Side-chain changes in an antibody Fv against NosZ

The target was the putative nitrous-oxide reductase NosZ from Nitrososphaerota.

Target sequence: MYMKKKRYEERQRSSRITRKRIITYGIIATAVSLISYLGYNAMIPVNGTTPVLGAPANHFIKATHSSSSGYTWVSIASAKVKGIRNTGGNVINPDYAFNKGELETFHVINEDYTTKSNHNFNIDEFNVHTKDLAYYESQTITFVADKTGTFEYYCTIHPEMKGEIVID

Starting Fv, numbered sequentially along each chain: VH: EVQLVESGGGLVQPGGSLRLSCAASEFTISSNWMSWVRQAPGKGLEWVSVISNSGNTFYADSVKGRFTISRDSSKNTLYLQMNSLRAEDTAVYYCARTKKGSYFDYWGQGTLVTVSS VL: DIQMTQPPSPLFASVGDRVTITCRASQSNYKHFAWYQQKPGKAPKLLIYKASKLQSGVPSRFSGSGSETEFTLTISSLQPDDFATYYCQQLYNGKYTFGQGTKVEIK

Backbone model:
């Protein structure tokens, strides 16, 4: 009698532990599936349908205005960024040079304090289109430089806010 | 060689309308920034309008709301629709290709628009 | 609004002279300037873009320079073909603005 009761209690405890493991594995599998789905979609560039492997080159560009310079794009100078510099050493309406197949990420911010106009950033050939960014808004867009040639990035609102992208 | 040929100029009464055309050869209008620039008789140059290679349009304040720049890719032709014309719109109108969206690198020979009673 | 001021016409010069035309902008900080030549009854011709870059097919006696709000077209040795009207131009604050023009005439 004692031995049969002890085995019954052990089976009941074992059955509860098995159910808790099944529920735990179900939660873990759901979390892993969700993380995998989000990670997969985050790797898709705006001009593609599938993820692209590799670390992107990061480019930080600002929409600006002043009474002395007017509307301009501004970037920190680097090896891939060329053009006329302002007094702070930053490049005005920068020209970019990329290699074919590179993954490029633009971090676009509207820093137009003086007019607080909306600004947007566009490269038609690569399906790069930000929304209209209000003052202090930013947007990050990633594309693959999958075509060679000379291309233009631009703002739809201000014709002087443009530059060139050369892809070799 | 690049050629731009304007047409459609003529005499028109104040408040009237006129449509200018600019036919291009040796390059594609829709792949370039294209502009209208005018010059009143004996006067300097005045920018009128530009259309970007992406189809975005920009206008001088003096013509905004009255003039419309457009293009027809199938005819490789740029247009300027001018409405509510005024005496001060009297000028030779040039069609110009707009290098880097900023500089007028090729010009047509112009078409004269005269707005007079 | 932007005002582009050139020397008043006419500017008298002789063949062989060094001719300098200065264009003053009321505002400009990124130095995107162009210079055009126009002869009577003809369309303008682009000479200089980006303040200092020579357009293809333009003789090397033409040069452009400038800083801040003053931009200069220089003809190093004036030729008979160079008697014409010269315009400066920039794109600033959503507007393409020309100077009033400077006519170079024979002395």
């Amino acid at each position: 009698m004692y031995m049969k009761k002890k085995r019954y209690e052990e089976r009941q405890r074992s059955s509860r532990i098995t159910r808790k493991r099944i529920i735990t594995y179900g939660i873990i599998a759901t979390a892993v599936s969700l993380i995998s789905y989000l990670g997969y979609n985050a790797m898709i560039p705006v001009n593609g349908t599938t993820p692209v492997l590799g670390a992107p080159a990061n480019h930080f560009i600002k929409a600006t205005h002043s009474s002395s310079s007017g509307y301009t794009w501004v970037s920190i100078a680097s090896a891939k960024v060329k053009g006329i510099r302002n007094t702070g050493g930053n490049v005005i309406n920068p020209d970019y040079a990329f290699n074919k197949g590179e993954l490029e990420t633009f971090h676009v911010i509207n820093e137009d304090y003086t007019t607080k106009s909306n600004h947007n950033f566009n490269i038609d050939e690569f399906n790069v289109h930000t929304k209209d960014l209000a003052y202090y808004e930013s947007q990050t867009i990633t594309f693959v430089a999958d075509k060679t040639g000379t291309f233009e990035y631009y703002c739809t609102i201000h014709p002087e806010m443009k530059g060139e992208i050369v892809i070799d | 060689e690049v050629q731009l040929v304007e047409s459609g100029g003529g005499l028109v009464q104040p408040g009237g309308s006129l449509r200018l055309s600019c036919a291009a050869s040796e390059f594609t209008i829709s792949s370039n920034w294209m502009s209208w620039v005018r010059q009143a008789p004996g006067k300097g140059l005045e920018w009128v309008s530009v259309i970007s290679n992406s189809g975005n349009t920009f206008y001088a304040d003096s013509v905004k709301g009255r003039f419309t720049i457009s293009r027809d890719s199938s005819k490789n032709t740029l247009y300027l629709q001018m409405n509510s014309l005024r005496a001060e719109d009297t000028a030779v109108y040039y069609c110009a290709r707009t290098k880097k969206g900023s500089y007028f690198d090729y010009w047509g020979q112009g078409t004269l628009v005269t707005v007079s009673s | 609004d932007i005002q582009m001021t050139q020397p008043p016409s006419p500017l008298f010069a002789s063949v062989g002279d060094r001719v300098t035309i200065t264009c003053r902008a009321s505002q400009s900080n990124y130095k995107h300037f162009a210079w055009y030549q126009q002869k009577p009854g003809k369309a303008p011709k682009l000479l200089i873009y980006k303040a200092s870059k020579l357009q293809s097919g333009v003789p090397s006696r033409f040069s452009g320079s400038g800083s801040e709000t003053e931009f200069t077209l220089t003809i190093s040795s004036l030729q008979p073909d160079d008697f014409a009207t010269y315009y400066c131009q920039q794109l600033y604050n959503g507007k393409y603005t020309f100077g009033q023009g400077t006519k170079v005439e024979i002395k």

All structures and effects on binding described here were inferred by computation, not measured.

1. The first mutant combined heavy-chain G101W with light-chain Y92T. The glycine had grazed target K162, while the tyrosine lay against target S68, S69 and G70 and hydrogen-bonded to the S67 and G70 backbone. The modelled interaction got weaker, so the starting design remained the incumbent. No reliable pose emerged; either the added bulk or the lost ring could have been responsible.

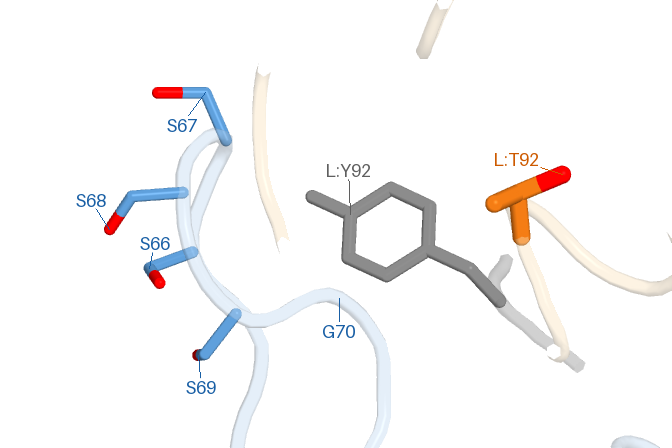
Light-chain Y92T laid onto the earlier pose, with the old side chain gray, the new one orange and target S66 to G70 blue. Here and below, any dashes link polar atoms that lie close in one sampled model; only those that persist from model to model count as bonds in the text.

2. Heavy-chain S54D came with light-chain N29D+Y30F. S54 had hydrogen-bonded to target D124 and Y154; N29 had skimmed target S69 and I92, and Y30 target I84. These changes were expected to hurt and were dropped. The mutant could not be placed confidently, but a carboxylate near target D124 may have been repelled.

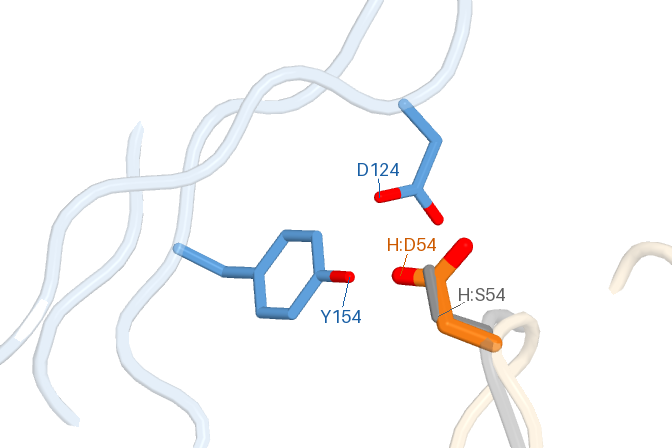
Heavy-chain S54D with target D124 and Y154.

3. Heavy-chain N56H was paired with light-chain G94S. N56 had rested on target T156, and the G94 backbone had hydrogen-bonded to target E160. Expected to be a stronger binder, this mutant became the incumbent. Histidine still met T156, while serine kept the backbone bond, added a side-chain bond to E160 and touched target P159. That small hydroxyl plausibly helped, though neither change was tested alone.

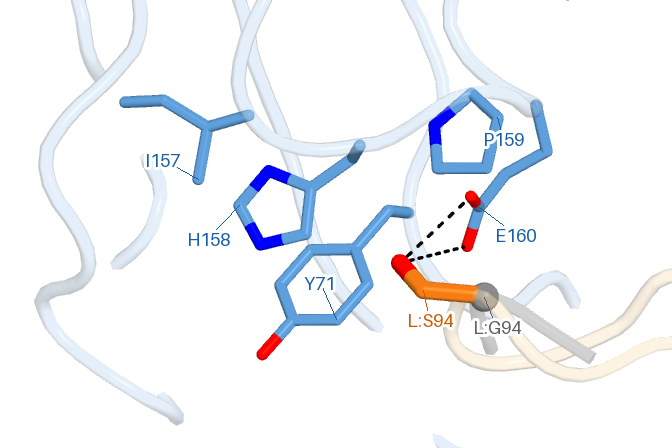
Light-chain G94S with target Y71, P159 and E160.

4. Light-chain H32F+Y92F replaced a histidine bonded to the target E160 backbone and a tyrosine that lay on target S69 and G70 and bonded to nearby backbone. The modelled interaction got stronger, and both changes were kept. F32 settled against target E160 and K162, and F92 stayed on S69 and G70, suggesting that packing mattered more than the lost hydrogen bonds. Elsewhere, light-chain K50 gained a salt bridge to target E164, while heavy-chain S54 left target Y154.

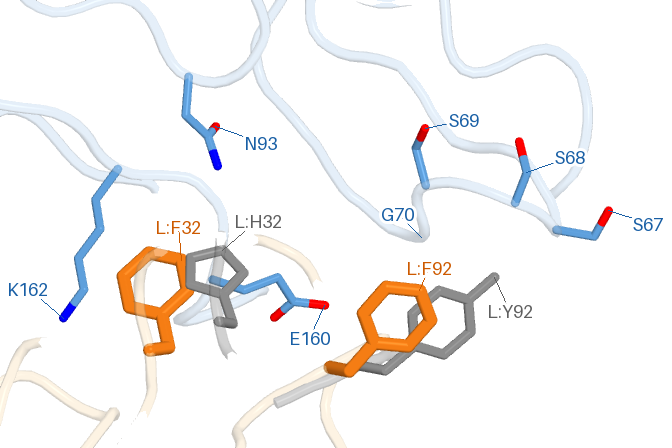
Light-chain H32F+Y92F with target S69, G70, E160 and K162.

5. Heavy-chain W33S and light-chain Y30F altered rings resting on target P159 and I84, respectively. The pair was expected to hurt, and the incumbent stayed. F30 still reached I84, but S33 made no lasting contact, so uncovering the nonpolar proline was the likelier cost.

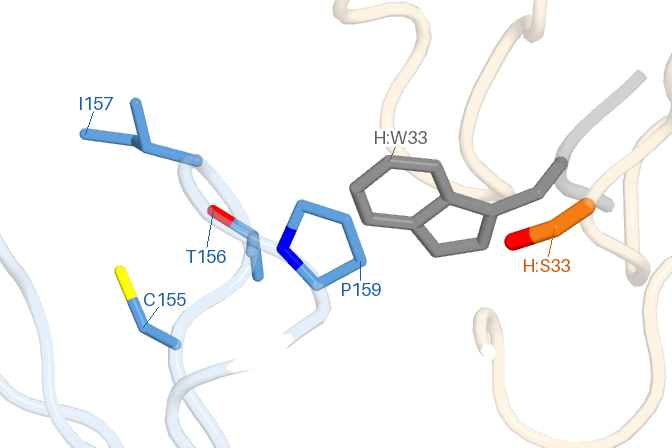
Heavy-chain W33S with target T156, I157 and P159.

6. Heavy-chain S54R accompanied light-chain L91Y. By now S54 hydrogen-bonded to the target T156 backbone, and L91 sat against target P159 and E160. The modelled interaction got much weaker, and neither change was kept. No dependable pose was found, though either larger side chain might have crowded the interface.

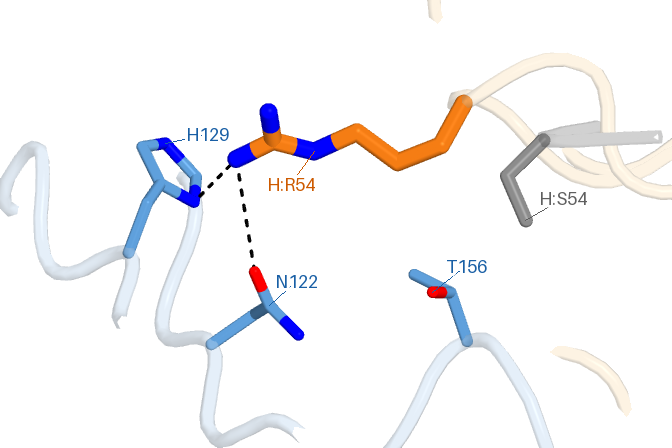
Heavy-chain S54R with target N122, H129 and T156.

7. Light-chain N29D+L91D changed an asparagine that brushed target E160 and the leucine lying on target P159 and E160. This mutant was expected to be a much weaker binder and was discarded. Its placement was uncertain, but it probably traded nonpolar packing for repulsion from E160.

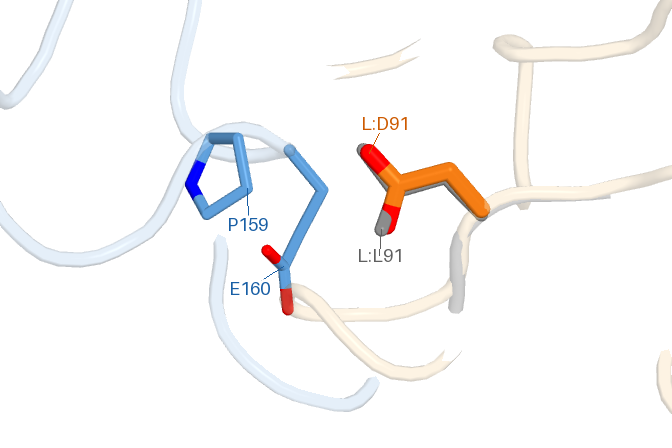
Light-chain L91D laid onto the earlier pose, with target P159 and E160.

8. Next came light-chain Y30N+K31R+F92Q. Y30 had leaned on target I84, and F92 on target S69 and G70; K31 had formed a salt bridge with target D95 and bonded to the target N93 backbone. The set was expected to hurt badly and was rejected. Without a trustworthy pose, the loss of both rings was only a plausible explanation.

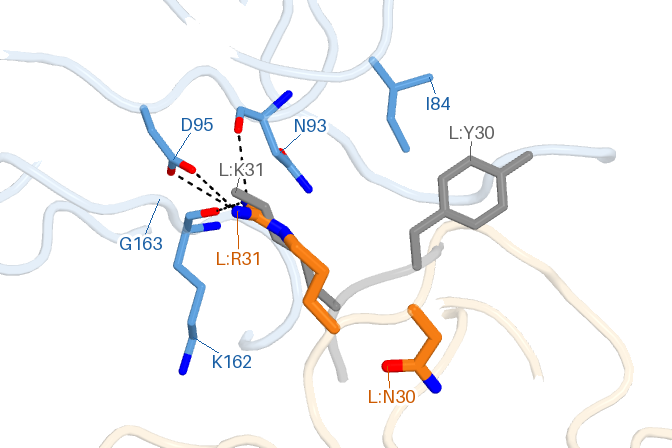
Light-chain Y30N+K31R with target I84, N93 and D95.

9. Heavy-chain S54N was tried with light-chain N93Y. The serine had bonded to the target T156 backbone; the asparagine had touched target G70 and hydrogen-bonded to target H65 and, through its backbone, E160. The modelled interaction became much weaker, leaving the incumbent in place. Yet N54 bonded to target D124 and Y154, and Y93 kept its predecessor's contacts while also pressing on H65. The contacts did not explain the loss.

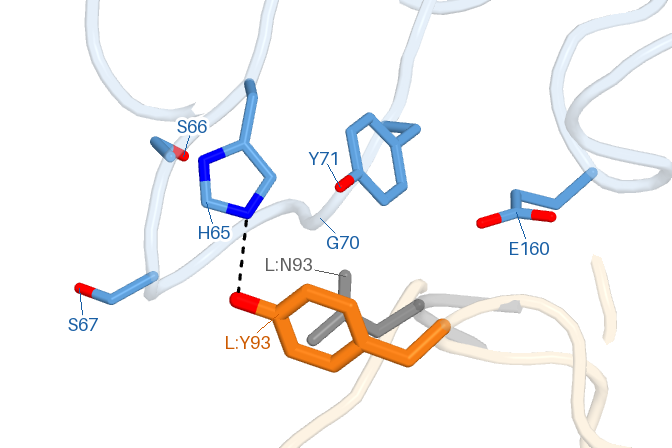
Light-chain N93Y with target H65, G70 and E160.

10. Heavy-chain S54Y and light-chain L91Y put tyrosines in place of the serine bonded to target T156 and the leucine on target P159 and E160. A much weaker binder was expected, and both were dropped. No convincing pose emerged. Sharing L91Y with mutant 6 suggested limited room there, although heavy-chain position 54 grew both times.

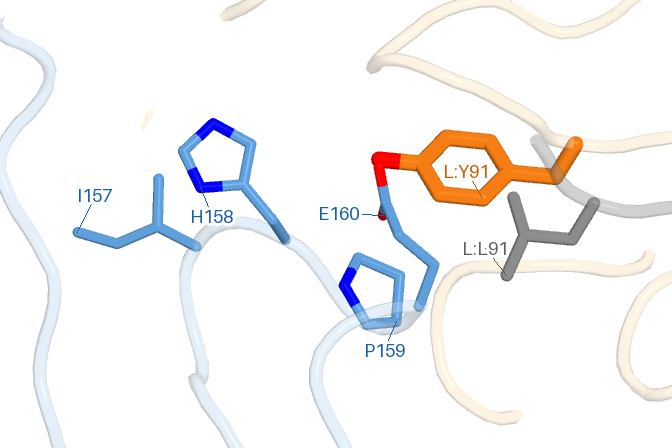
Light-chain L91Y with target I157 to E160.

11. Heavy-chain S54T+S102T added a methyl group to each of two serines, which had hydrogen-bonded to the target T156 backbone and target K162, respectively. The changes were expected to help and entered the incumbent. T54 only grazed T156, while T102 packed against K162 instead of bonding to it. Nonpolar contact with the lysine's long side chain may have supplied the gain.

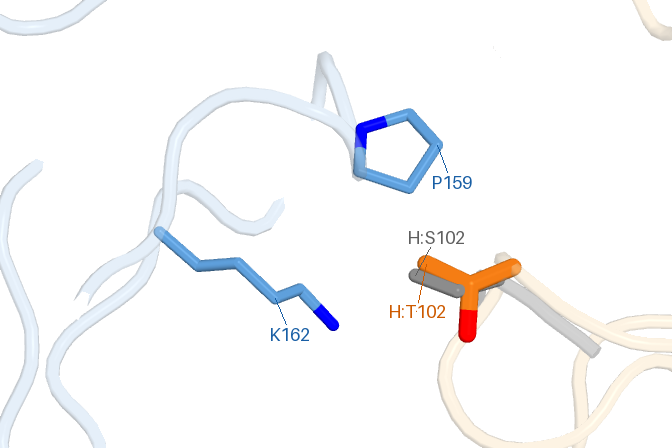
Heavy-chain S102T with target P159 and K162.

12. Light-chain K31R+S94N changed the lysine contacting target N93 and D95 and the serine bonded to target E160. The modelled interaction weakened, so the incumbent stood. R31 kept the D95 salt bridge but lost target N93; N94 reached target Y71 but held E160 only through its backbone. The missing hydrogen bonds may have mattered, as may light-chain Y30 leaving target I84.

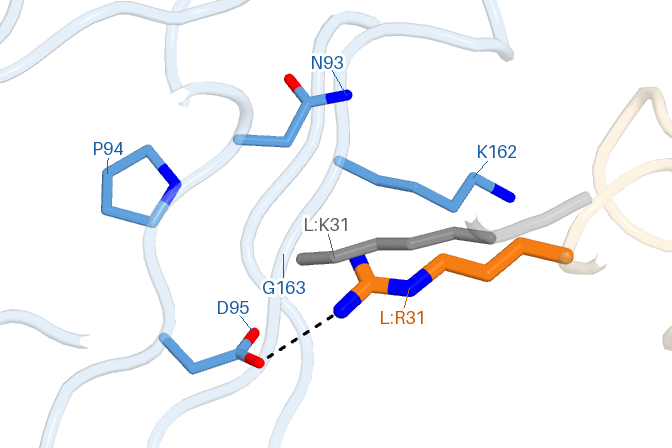
Light-chain K31R with target N93, P94 and D95.

13. Heavy-chain W33F was combined with light-chain F33L. The tryptophan had covered target P159, whereas the light-chain phenylalanine had no persistent target contact. This pair was expected to hurt and was set aside. Heavy-chain F33 touched both target T156 and P159, and heavy-chain K100 moved its salt bridge from target E152 to E125. The contacts offered no clear cause; the leucine may have acted indirectly.

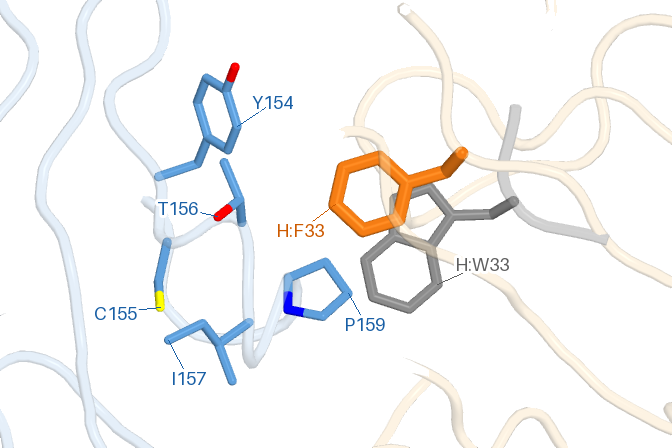
Heavy-chain W33F with target Y154, T156 and P159.

14. Heavy-chain W33F+K100G+T102S changed the ring on target P159, the lysine salt-bridged to target E152 and the threonine against target K162. The modelled interaction got far weaker, and nothing was carried forward. F33 stayed on P159, G100 kept a backbone bond to K162 without the salt bridge, and S102 returned to hydrogen bonding with K162. Losing the threonine's packing may have contributed, consistent with mutant 11.

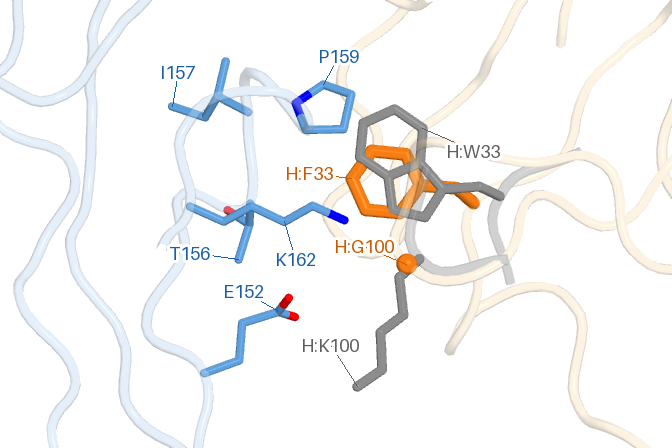
Heavy-chain W33F+K100G with target E152, P159 and K162.

15. Heavy-chain W33F+F58N+K100G changed the residues that met target P159, H158 and E152, respectively. The result was expected to be a stronger binder and became the incumbent. F33 spread across target Y154, T156 and P159, N58 had no stable contact, and G100 kept its backbone bond to target K162. Heavy-chain S52 and T54 now engaged T156, and heavy-chain N53 bonded to Y154, perhaps because their loop could settle closer. The difference from mutant 14 could have come from F58N, from keeping T102, or both.

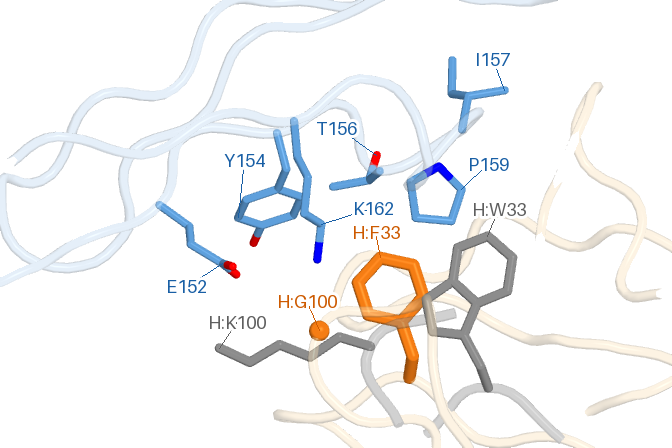
Heavy-chain W33F+K100G with target E152, Y154, T156, P159 and K162.

16. Light-chain N29K+F32K+N93H followed. N29 had skimmed target E160, F32 had lain on target E160 and K162, and N93 had contacted target H65, Y71 and E160. The modelled interaction was essentially unchanged, so the incumbent remained. K29 grazed target I84 and R85, K32 preserved the packing, and H93 kept the H65 and E160 bonds. H93 also gained a bond to the target S67 backbone as light-chain Q27 lost one, so gains and losses may have cancelled.

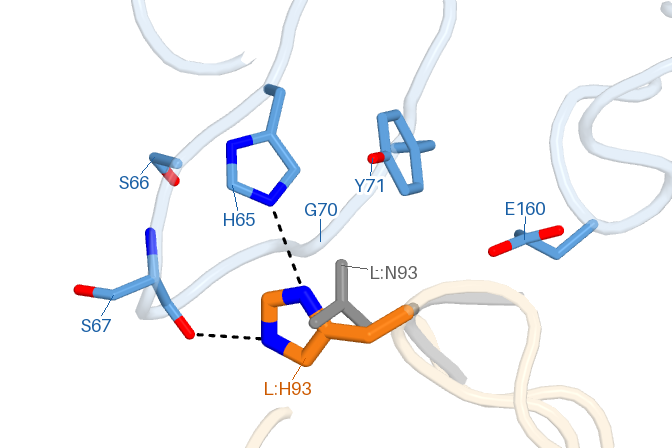
Light-chain N93H with target H65, S67, G70 and E160.

The best design overall was mutant 15, expected to be a much stronger binder than the start. It carried heavy-chain W33F+S54T+N56H+F58N+K100G+S102T and light-chain H32F+Y92F+G94S.

Final Fv: VH: EVQLVESGGGLVQPGGSLRLSCAASEFTISSNFMSWVRQAPGKGLEWVSVISNTGHTNYADSVKGRFTISRDSSKNTLYLQMNSLRAEDTAVYYCARTKGGTYFDYWGQGTLVTVSS VL: DIQMTQPPSPLFASVGDRVTITCRASQSNYKFFAWYQQKPGKAPKLLIYKASKLQSGVPSRFSGSGSETEFTLTISSLQPDDFATYYCQQLFNSKYTFGQGTKVEIK

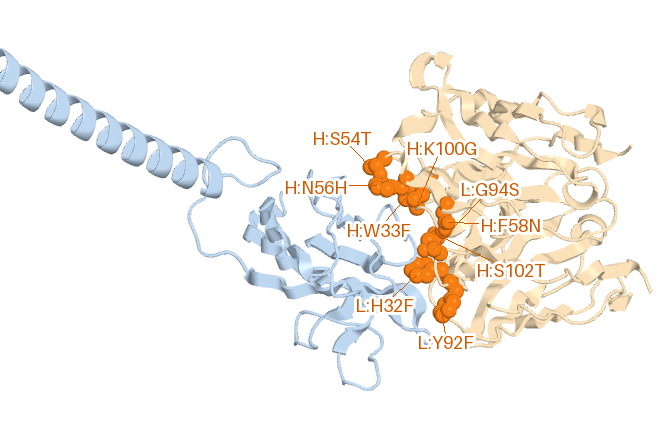
The final complex, with the target pale blue, the binder pale orange and side chains differing from the start as orange spheres.

Although changes always came in groups, the predictions favored close packing around target P159, E160 and K162. On the light chain, that meant leucine at 91, a small hydroxyl at 94 for E160, and phenylalanine or possibly lysine at 32. Light-chain rings at 30 and 92 covered target I84 and S69 to G70, asparagine or histidine at 93 bonded to target H65, and lysines at 31 and 50 paired with target carboxylates.

On the heavy chain, the predictions favored an aromatic ring at 33 over target P159, threonine at 102 against target K162, and modestly sized polar residues at 52 to 54 and 56 around target Y154 and T156. Heavy-chain F33 and G100 were favored only alongside N58 and T102. The predictions disfavored combinations that removed the rings at heavy-chain 33 or light-chain 92, placed acids near target D124 or E160, or put tyrosine at light-chain 91 or 93.